# Replacements in a minibinder against TsaE

The starting design was a 70-residue minibinder that laid two helices against the bacterial tRNA threonylcarbamoyladenosine biosynthesis protein TsaE. All structures and outcomes here were computed, and none was measured in an experiment.

Target sequence: MSEEIITHSAEETIQWGREFAKRLKAPFLVLLTGDLGTGKTTLTKGLVSGLGAANENDVTSPTFTLVHVYGQQARVYHADLYRIESFHDFETLGLEDMFAGPAVAIVEWSEKFPLPSPWPMVRVRLEHLGGDSRRISVSDSV

Starting design: MKKLSKRELRRLALKIAFEIAKKNPLPEEGQERLDKLNYEYAKKGFNSEEEVKEMGKAKLALVKEIKAEQ

Structure prediction before any mutation:
């Protein structure tokens, strides 16, 4: 079963992310999809702050750094697979360490390379609707 | 005779899955079907190279099926 919501600003997208984070009990995998500029990092600000792992203003895109880690006790990984081109680069992300303990992992561009994870997961899709409006679609994958 | 460790089997499985995905990009809908298969294999784990090879065959077959439906 899927669910869908429309947000009308970055602030609404962040707030939805904070509320949705209440449903994420570690270990959990969140697979974010959507074109550039649809608000994946904006949503992640809500998710990370809602999990209590960082302030929303400290959350930045990991496109060039590949992985950001937040929190001490509520460990949250934020990864972006967009720039991965070789198995060596993929392996150096440290995915084995990411899945070694209880955490929430938020992965952008996950459709590029499947993640072999035994964690519960959801796929969250963001789409532009014009202006500041976005569609957020949630589907259970497992 | 040397068996691959559990860690080595996971790495081999990861490498095979990576190469399949790199050669066979899929739309988002196709990825959801692969997610389920990946979850099942990750939950089951691997005890031998033969099991990893069977996973590779299953993933490749699913990818080809999805592409043929496109």
């Amino acid at each position: 079963m899927s669910e869908e919501i429309i947000t009308h600003s970055a602030e609404e997208t962040i707030q939805w992310g904070r509320e949705f984070a209440k449903r994420l009990k570690a270990p959990f995998l969140v697979l974010l999809t959507g074109d550039l500029g649809t608000g994946k990092t904006t949503l992640t600000k809500g998710l990370v702050s809602g999990l209590g792992a960082a302030n929303e203003n400290d959350v930045t895109s990991p496109t060039f750094t590949l992985v950001h880690v937040y929190g001490q006790q509520a460990r949250v990984y934020h990864a972006d697979l967009y720039r991965i081109e070789s198995f060596h680069d993929f392996e150096t992300l440290g995915l084995e360490d990411m899945f070694a303990g209880p955490a929430v992992a938020i992965v952008e561009w996950s459709e590029k390379f499947p993640l072999p994870s035994p964690w519960p997961m959801v796929r969250v899709r963001l789409e532009h609707l014009g202006g500041d409006s976005r569609r957020i679609s949630v589907s259970d994958s497992v | 005779m040397k068996k691959l460790s559990k860690r080595e089997l996971r790495r081999l499985a990861l490498k095979i899955a990576f190469e399949i995905a790199k050669k066979n990009p899929l739309p988002e809908e196709g990825q959801e079907r692969l997610d389920k298969l990946n979850y099942e294999y990750a939950k089951k784990g691997f005890n031998s190279e033969e099991e990893v090879k069977e996973m590779g065959k299953a993933k490749l077959a699913l990818v080809k099926e999805i592409k043929a439906e496109q």

On binder helix 1, L14 and F18 sat against a hydrophobic patch around target F87 and F90, while R11 formed a salt bridge with target E91. Helix 2 ran from a charged region, where binder E28 and D35 paired with target R125 and R123 respectively, to a proline-rich loop, where binder A42 rested on target P116, S117 and P118. Each new design was made from the running best, initially this one, and compared with it.

## F18V

F18V, when placed in the running best, shifted predicted binding very unfavorably. Binder F18 had lain against target I84, S86, F87, F90 and F113, and with valine the binder could not be placed reliably. A short, branched side chain probably could not fill the space among those aromatic rings.

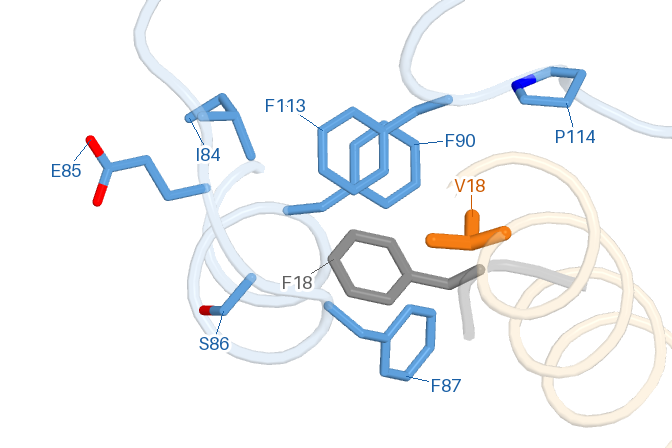
F18V near target F87, F90 and F113, with the old side chain gray, the new one orange and target residues blue. Throughout, dashed lines are the polar contacts of just the one model drawn; only those that persist from model to model count as bonds in the text.

## K22E/E28L

In the presence of K22E/E28L, modelled binding appeared diminished. Binder K22 had hydrogen-bonded to the backbone of target E85, while binder E28 had a hydrogen bond to target T33 and a salt bridge with target R125. No dependable pose emerged. Neither new side chain could supply the same polar interactions, so either replacement may have been responsible.

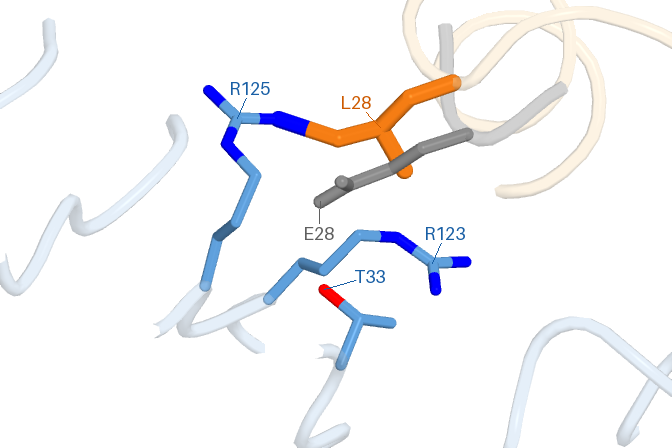
E28L beside target T33, R123 and R125.

## N38L

Computed against the running best, N38L was positive for binding. Binder N38 had only grazed target P114, L115 and P116, whereas leucine packed against them, and a nonpolar side chain plausibly suited this nonpolar loop better. Binder L14 and A17 also gained contact with target L115, though L14 left target F90. N38L was carried forward.

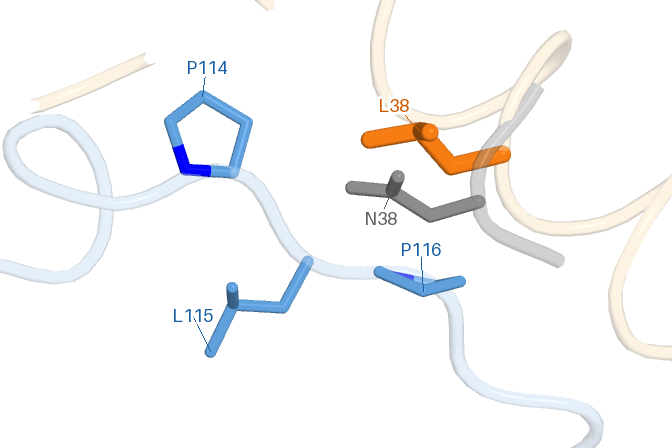
N38L beside target P114, L115 and P116.

## Q31I/D35Q

After Q31I/D35Q, the binder was predicted to bind tighter. Binder I31 gave up glutamine's hydrogen bond to the backbone of target E111 but still touched that residue and added target P114. Binder Q35 exchanged aspartate's salt bridge with target R123 for a hydrogen bond to the backbone of target L115, and lay against target L31, P114 and M121.

On helix 1, R7 gained a salt bridge with target D97, and R10 a hydrogen bond to the backbone of target E96. A closer fit along the loop may have outweighed the lost interactions, but neither replacement was tested alone. Both joined N38L in the running best.

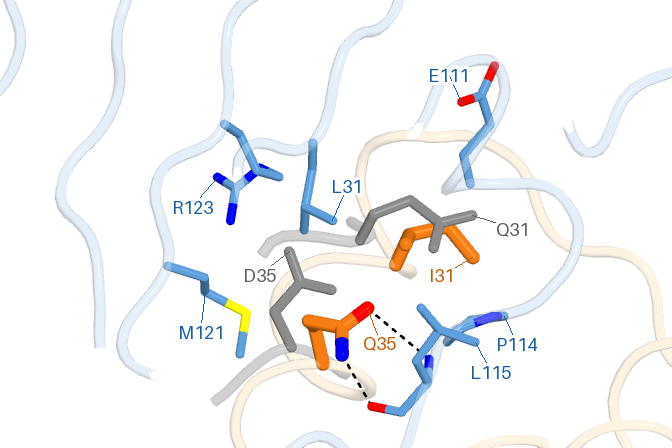
Q31I/D35Q with target L31, E111, P114, L115, M121 and R123.

## A13F

Placed in the running best, A13F moved computed binding sharply in the unfavorable direction. Phenylalanine packed against target P116, which alanine had only brushed, but binder A21 lost target F113 and binder L38 lost target L115. The ring may have gained its own contact by disturbing how both helices sat.

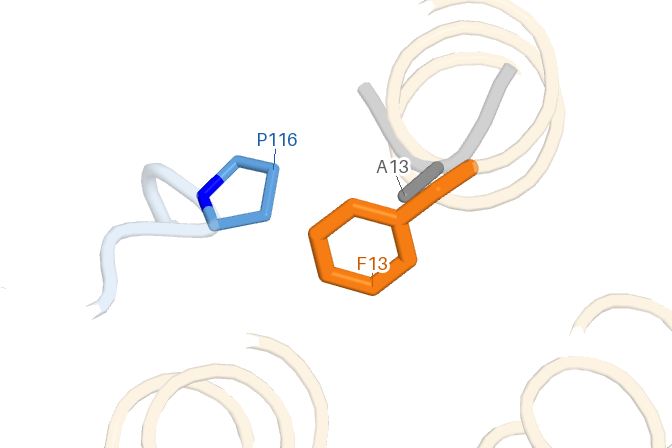
A13F next to target P116.

## E32D/L38Y

With E32D/L38Y present, predicted binding appeared reduced. Binder D32 kept the salt bridge with target R123 but no longer packed against it. Binder Y38 touched target P116 and S117, giving up leucine's contacts with target P114 and L115, and binder R7 lost its salt bridge with target D97. Tyrosine may have been too large for the loop, although the shorter acid could also have contributed.

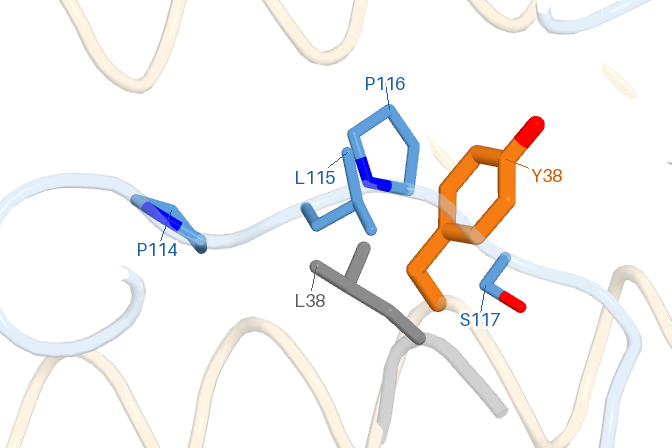
L38Y along target P114, L115, P116 and S117.

## R11F/A13S

For R11F/A13S versus the running best, the computed outcome was strongly negative for binding. Binder R11 had formed salt bridges with target E91 and E96, and binder A13 had scarcely reached target P116. The new design had no reliable placement. Losing a positive charge beside those acids was a plausible cause, though the serine's effect could not be separated.

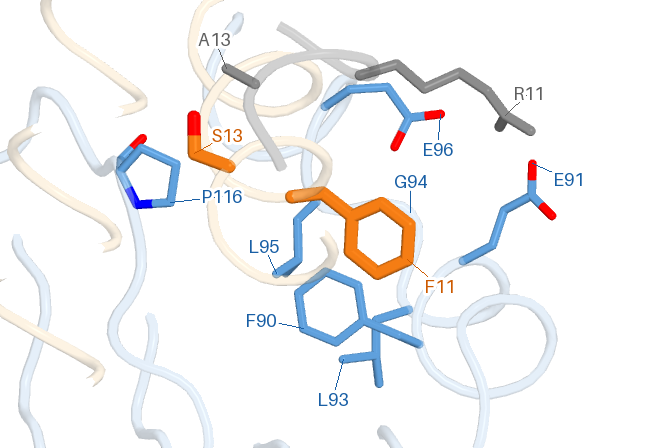
R11F/A13S laid onto the earlier design's pose, near target E91, E96 and P116.

## R10I/R11K

After R10I/R11K, the binder was expected to bind more loosely. Binder I10 still touched target E96 but lost arginine's hydrogen bond to that backbone and its contact with target A100. Binder K11 kept the salt bridge with target E91 but not with target E96, and binder R7 also lost its bridge to the latter. Arginine's broad, hydrogen-bonding tip may have suited this acidic stretch better than either substitute.

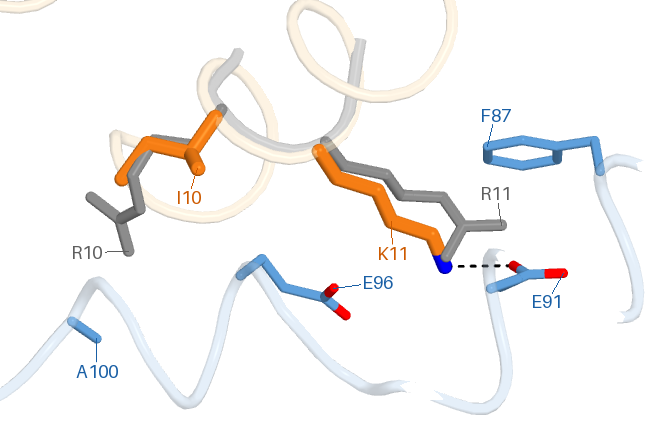
R10I/R11K with target F87, E91, E96 and A100.

## F18L/E28H

F18L/E28H, introduced into the running best, caused a large unfavorable shift in predicted binding. The replacements removed the ring that had sat among target F87, F90 and F113 and the acid that had paired with target R125, and the binder's position became uncertain. As with F18V, a smaller aliphatic residue may have been insufficient, but here the lost charge could share the blame.

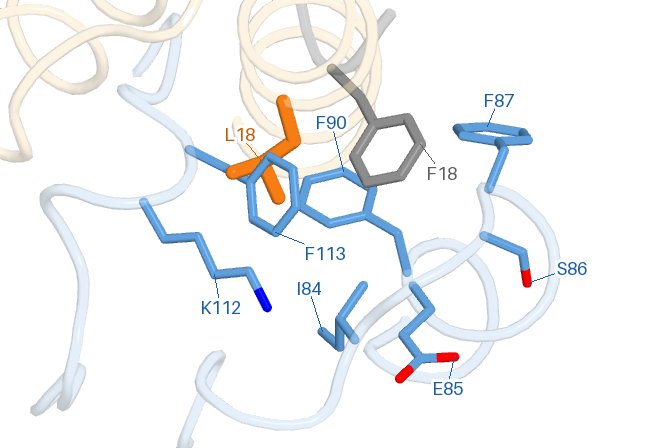
F18L laid onto the earlier design's pose, among target I84, F87, F90 and F113.

## R11A/K22S

In the presence of R11A/K22S, computed binding appeared greatly diminished. No trustworthy pose was found. Alanine could not reproduce the salt bridges from binder R11 to target E91 and E96, and serine was probably too short to reach the backbone of target E85. Helix 1 had thus likely lost polar anchors on both sides of its hydrophobic center.

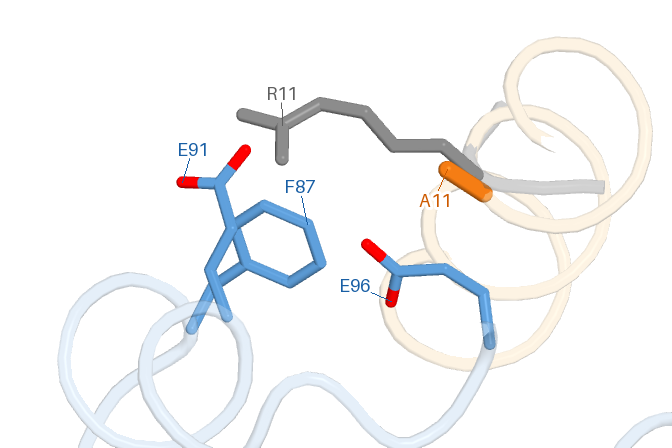
R11A near target F87, E91 and E96.

## A13K/E28R

Computed against the running best, A13K/E28R was markedly negative for binding. Binder E28 had paired with target R125, so arginine there would presumably have been repelled. Lysine also put a long, charged side chain where binder A13 had skimmed target P116. Without a reliable structure, neither explanation could be confirmed.

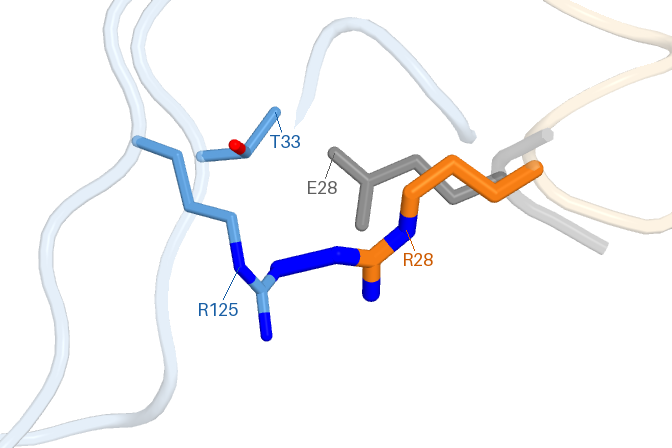
E28R beside target T33 and R125.

## K36E

After K36E, the binder was predicted to hold the target more loosely. Binder K36 had made only glancing contact with target V142, and glutamate packed against it. That did not explain the loss. One possibility was repulsion from the terminal carboxylate, since V142 ended the target chain.

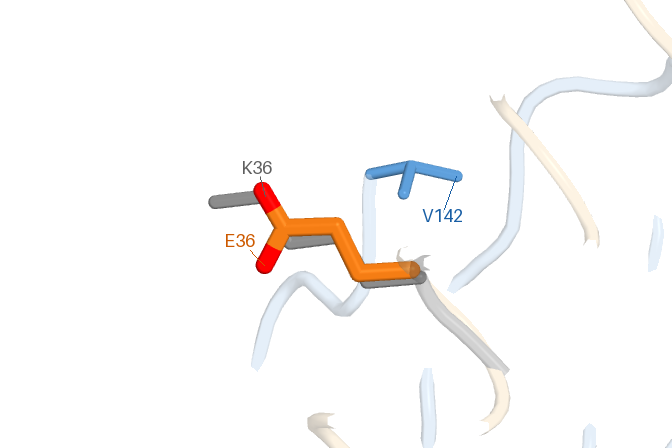
K36E next to target V142.

## I31Y/Y39L

I31Y/Y39L, when placed in the running best, shifted modelled binding far to the unfavorable side. Binder Y31 touched target E111 and P114, as isoleucine had. Binder L39 retained target P118 and V142 but lost tyrosine's contacts with target W119 and M121. This suggested that the ring's reach mattered at position 39, though extra bulk at 31 may also have hurt.

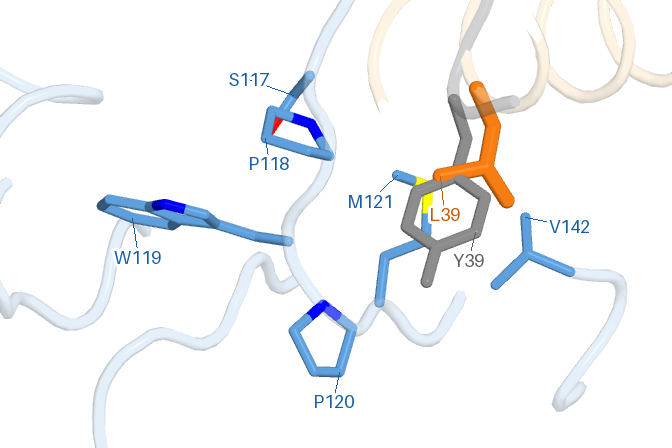
Y39L with target P118, W119, M121 and V142.

## A21S/L34I

In the presence of A21S/L34I, predicted binding appeared enhanced. Binder S21 lay against target F113 and binder I34 against target P114, just as their predecessors had, while binder R11 regained contact with target F87. The contacts did little to explain the gain, and neither replacement could be credited alone. Both were carried forward into the running best.

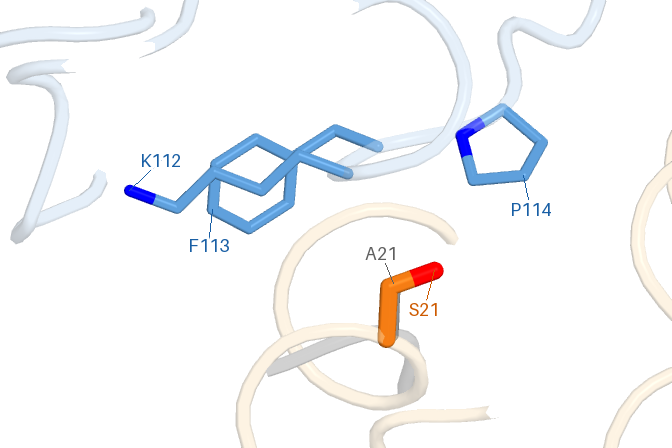
A21S beside target K112, F113 and P114.

## A42Y

For A42Y versus the running best, the computed outcome was heavily negative for binding. Binder A42 had fitted against target P116, S117 and P118, of which tyrosine kept only P116. Despite some new contacts elsewhere, binder R7 lost its salt bridge with target D97, and binder R10 its hold on target E96. The large ring probably pushed the binder out of its close fit.

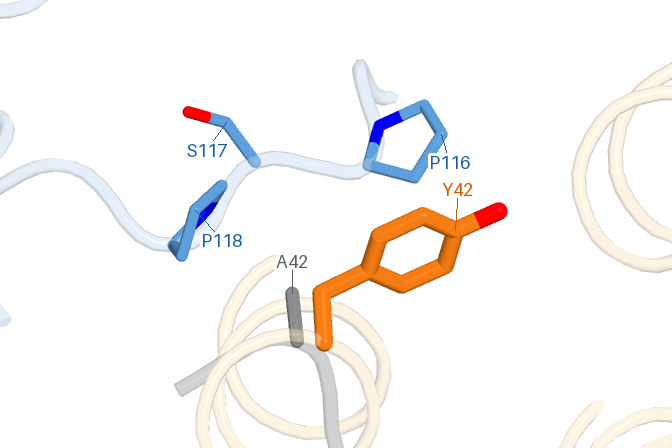
A42Y with target P116, S117 and P118.

## A42F

After A42F, the binder was expected to bind far more loosely. With phenylalanine where alanine had met target P116, S117 and P118, the complex could not be modelled with confidence. Since both aromatic replacements fared badly, bulk was a likelier problem than tyrosine's hydroxyl.

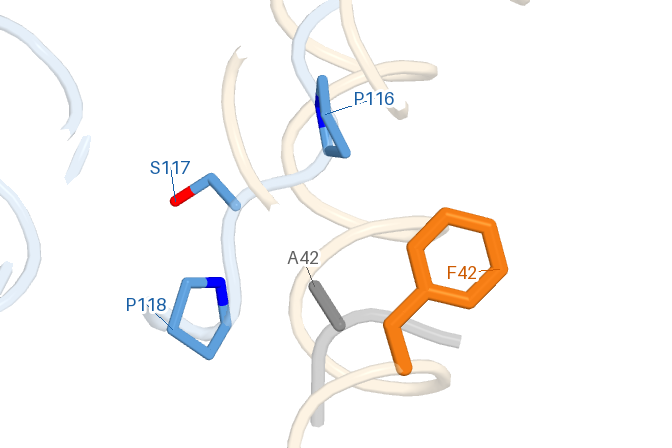
A42F laid onto the earlier design's pose, beside target P116, S117 and P118.

## E32F

Placed in the running best, E32F shifted predicted binding very unfavorably. Binder E32 had lain against target R123 and formed a salt bridge with it, whereas phenylalanine touched target D140 instead. A nonpolar ring beside an acid was probably a poor exchange for a charge pair.

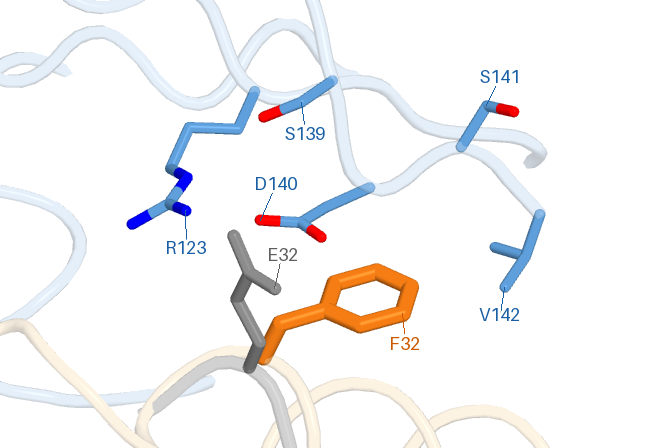
E32F near target R123, S139 and D140.

## L14K

With L14K present, modelled binding appeared severely diminished. Binder L14 had nestled among target F90, L95, E96 and P116, and the lysine design found no convincing pose. Burying a charge in this largely hydrophobic site was probably costly, even with an acid nearby.

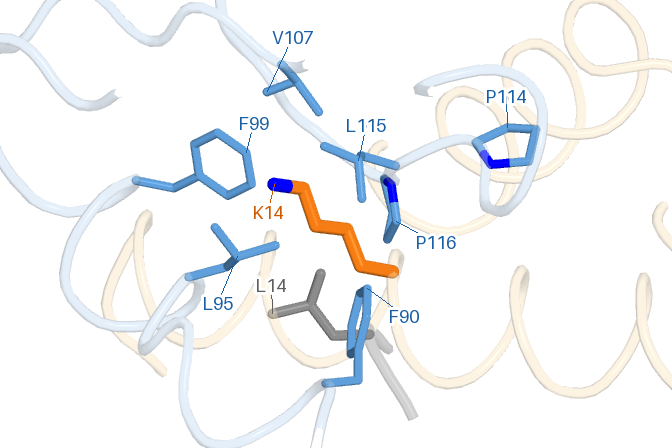
L14K laid onto the earlier design's pose, among target F90, L95, F99 and P116.

## The final design and what TsaE wanted

The overall best design carried A21S/Q31I/L34I/D35Q/N38L. It was predicted to bind far better than the starting design, and its interface was modelled with confidence.

Final design: MKKLSKRELRRLALKIAFEISKKNPLPEEGIERIQKLLYEYAKKGFNSEEEVKEMGKAKLALVKEIKAEQ

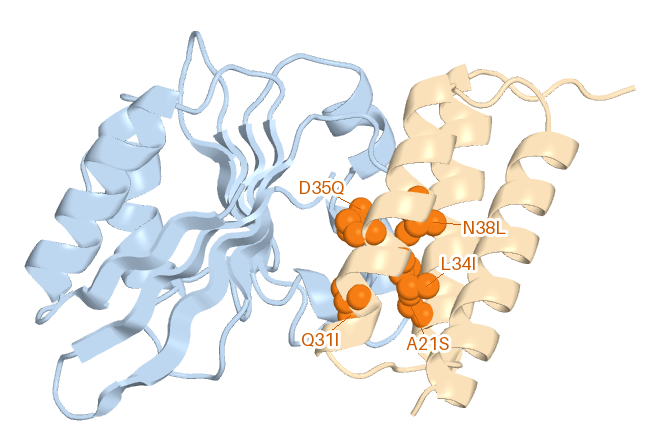
The whole final complex, with the target pale blue, the binder pale orange and side chains that differ from the start as orange spheres.

On binder helix 1, the predictions favored a hydrophobic center, with leucine at 14 and phenylalanine at 18 against the target's aromatic patch. They also favored keeping its basic flanks, with R10 and R11 facing the acidic stretch at target E91 and E96, and binder K22 reaching the backbone of target E85. The evidence for those flanks came only from paired replacements.

On helix 2, the predictions favored a close fit to the target's proline-rich loop. Leucine at binder position 38 was the one isolated gain. Paired replacements supported isoleucine at 31 and 34, a backbone-bonding glutamine at 35 and tyrosine at 39, along with serine at 21 on helix 1. Glutamates at binder positions 28 and 32 suited target R125 and R123.

The predictions disfavored aromatic bulk in place of binder A13 or A42, a smaller side chain at 18, lysine at 14, glutamate at 36, and removal of the charges that paired with the target's own.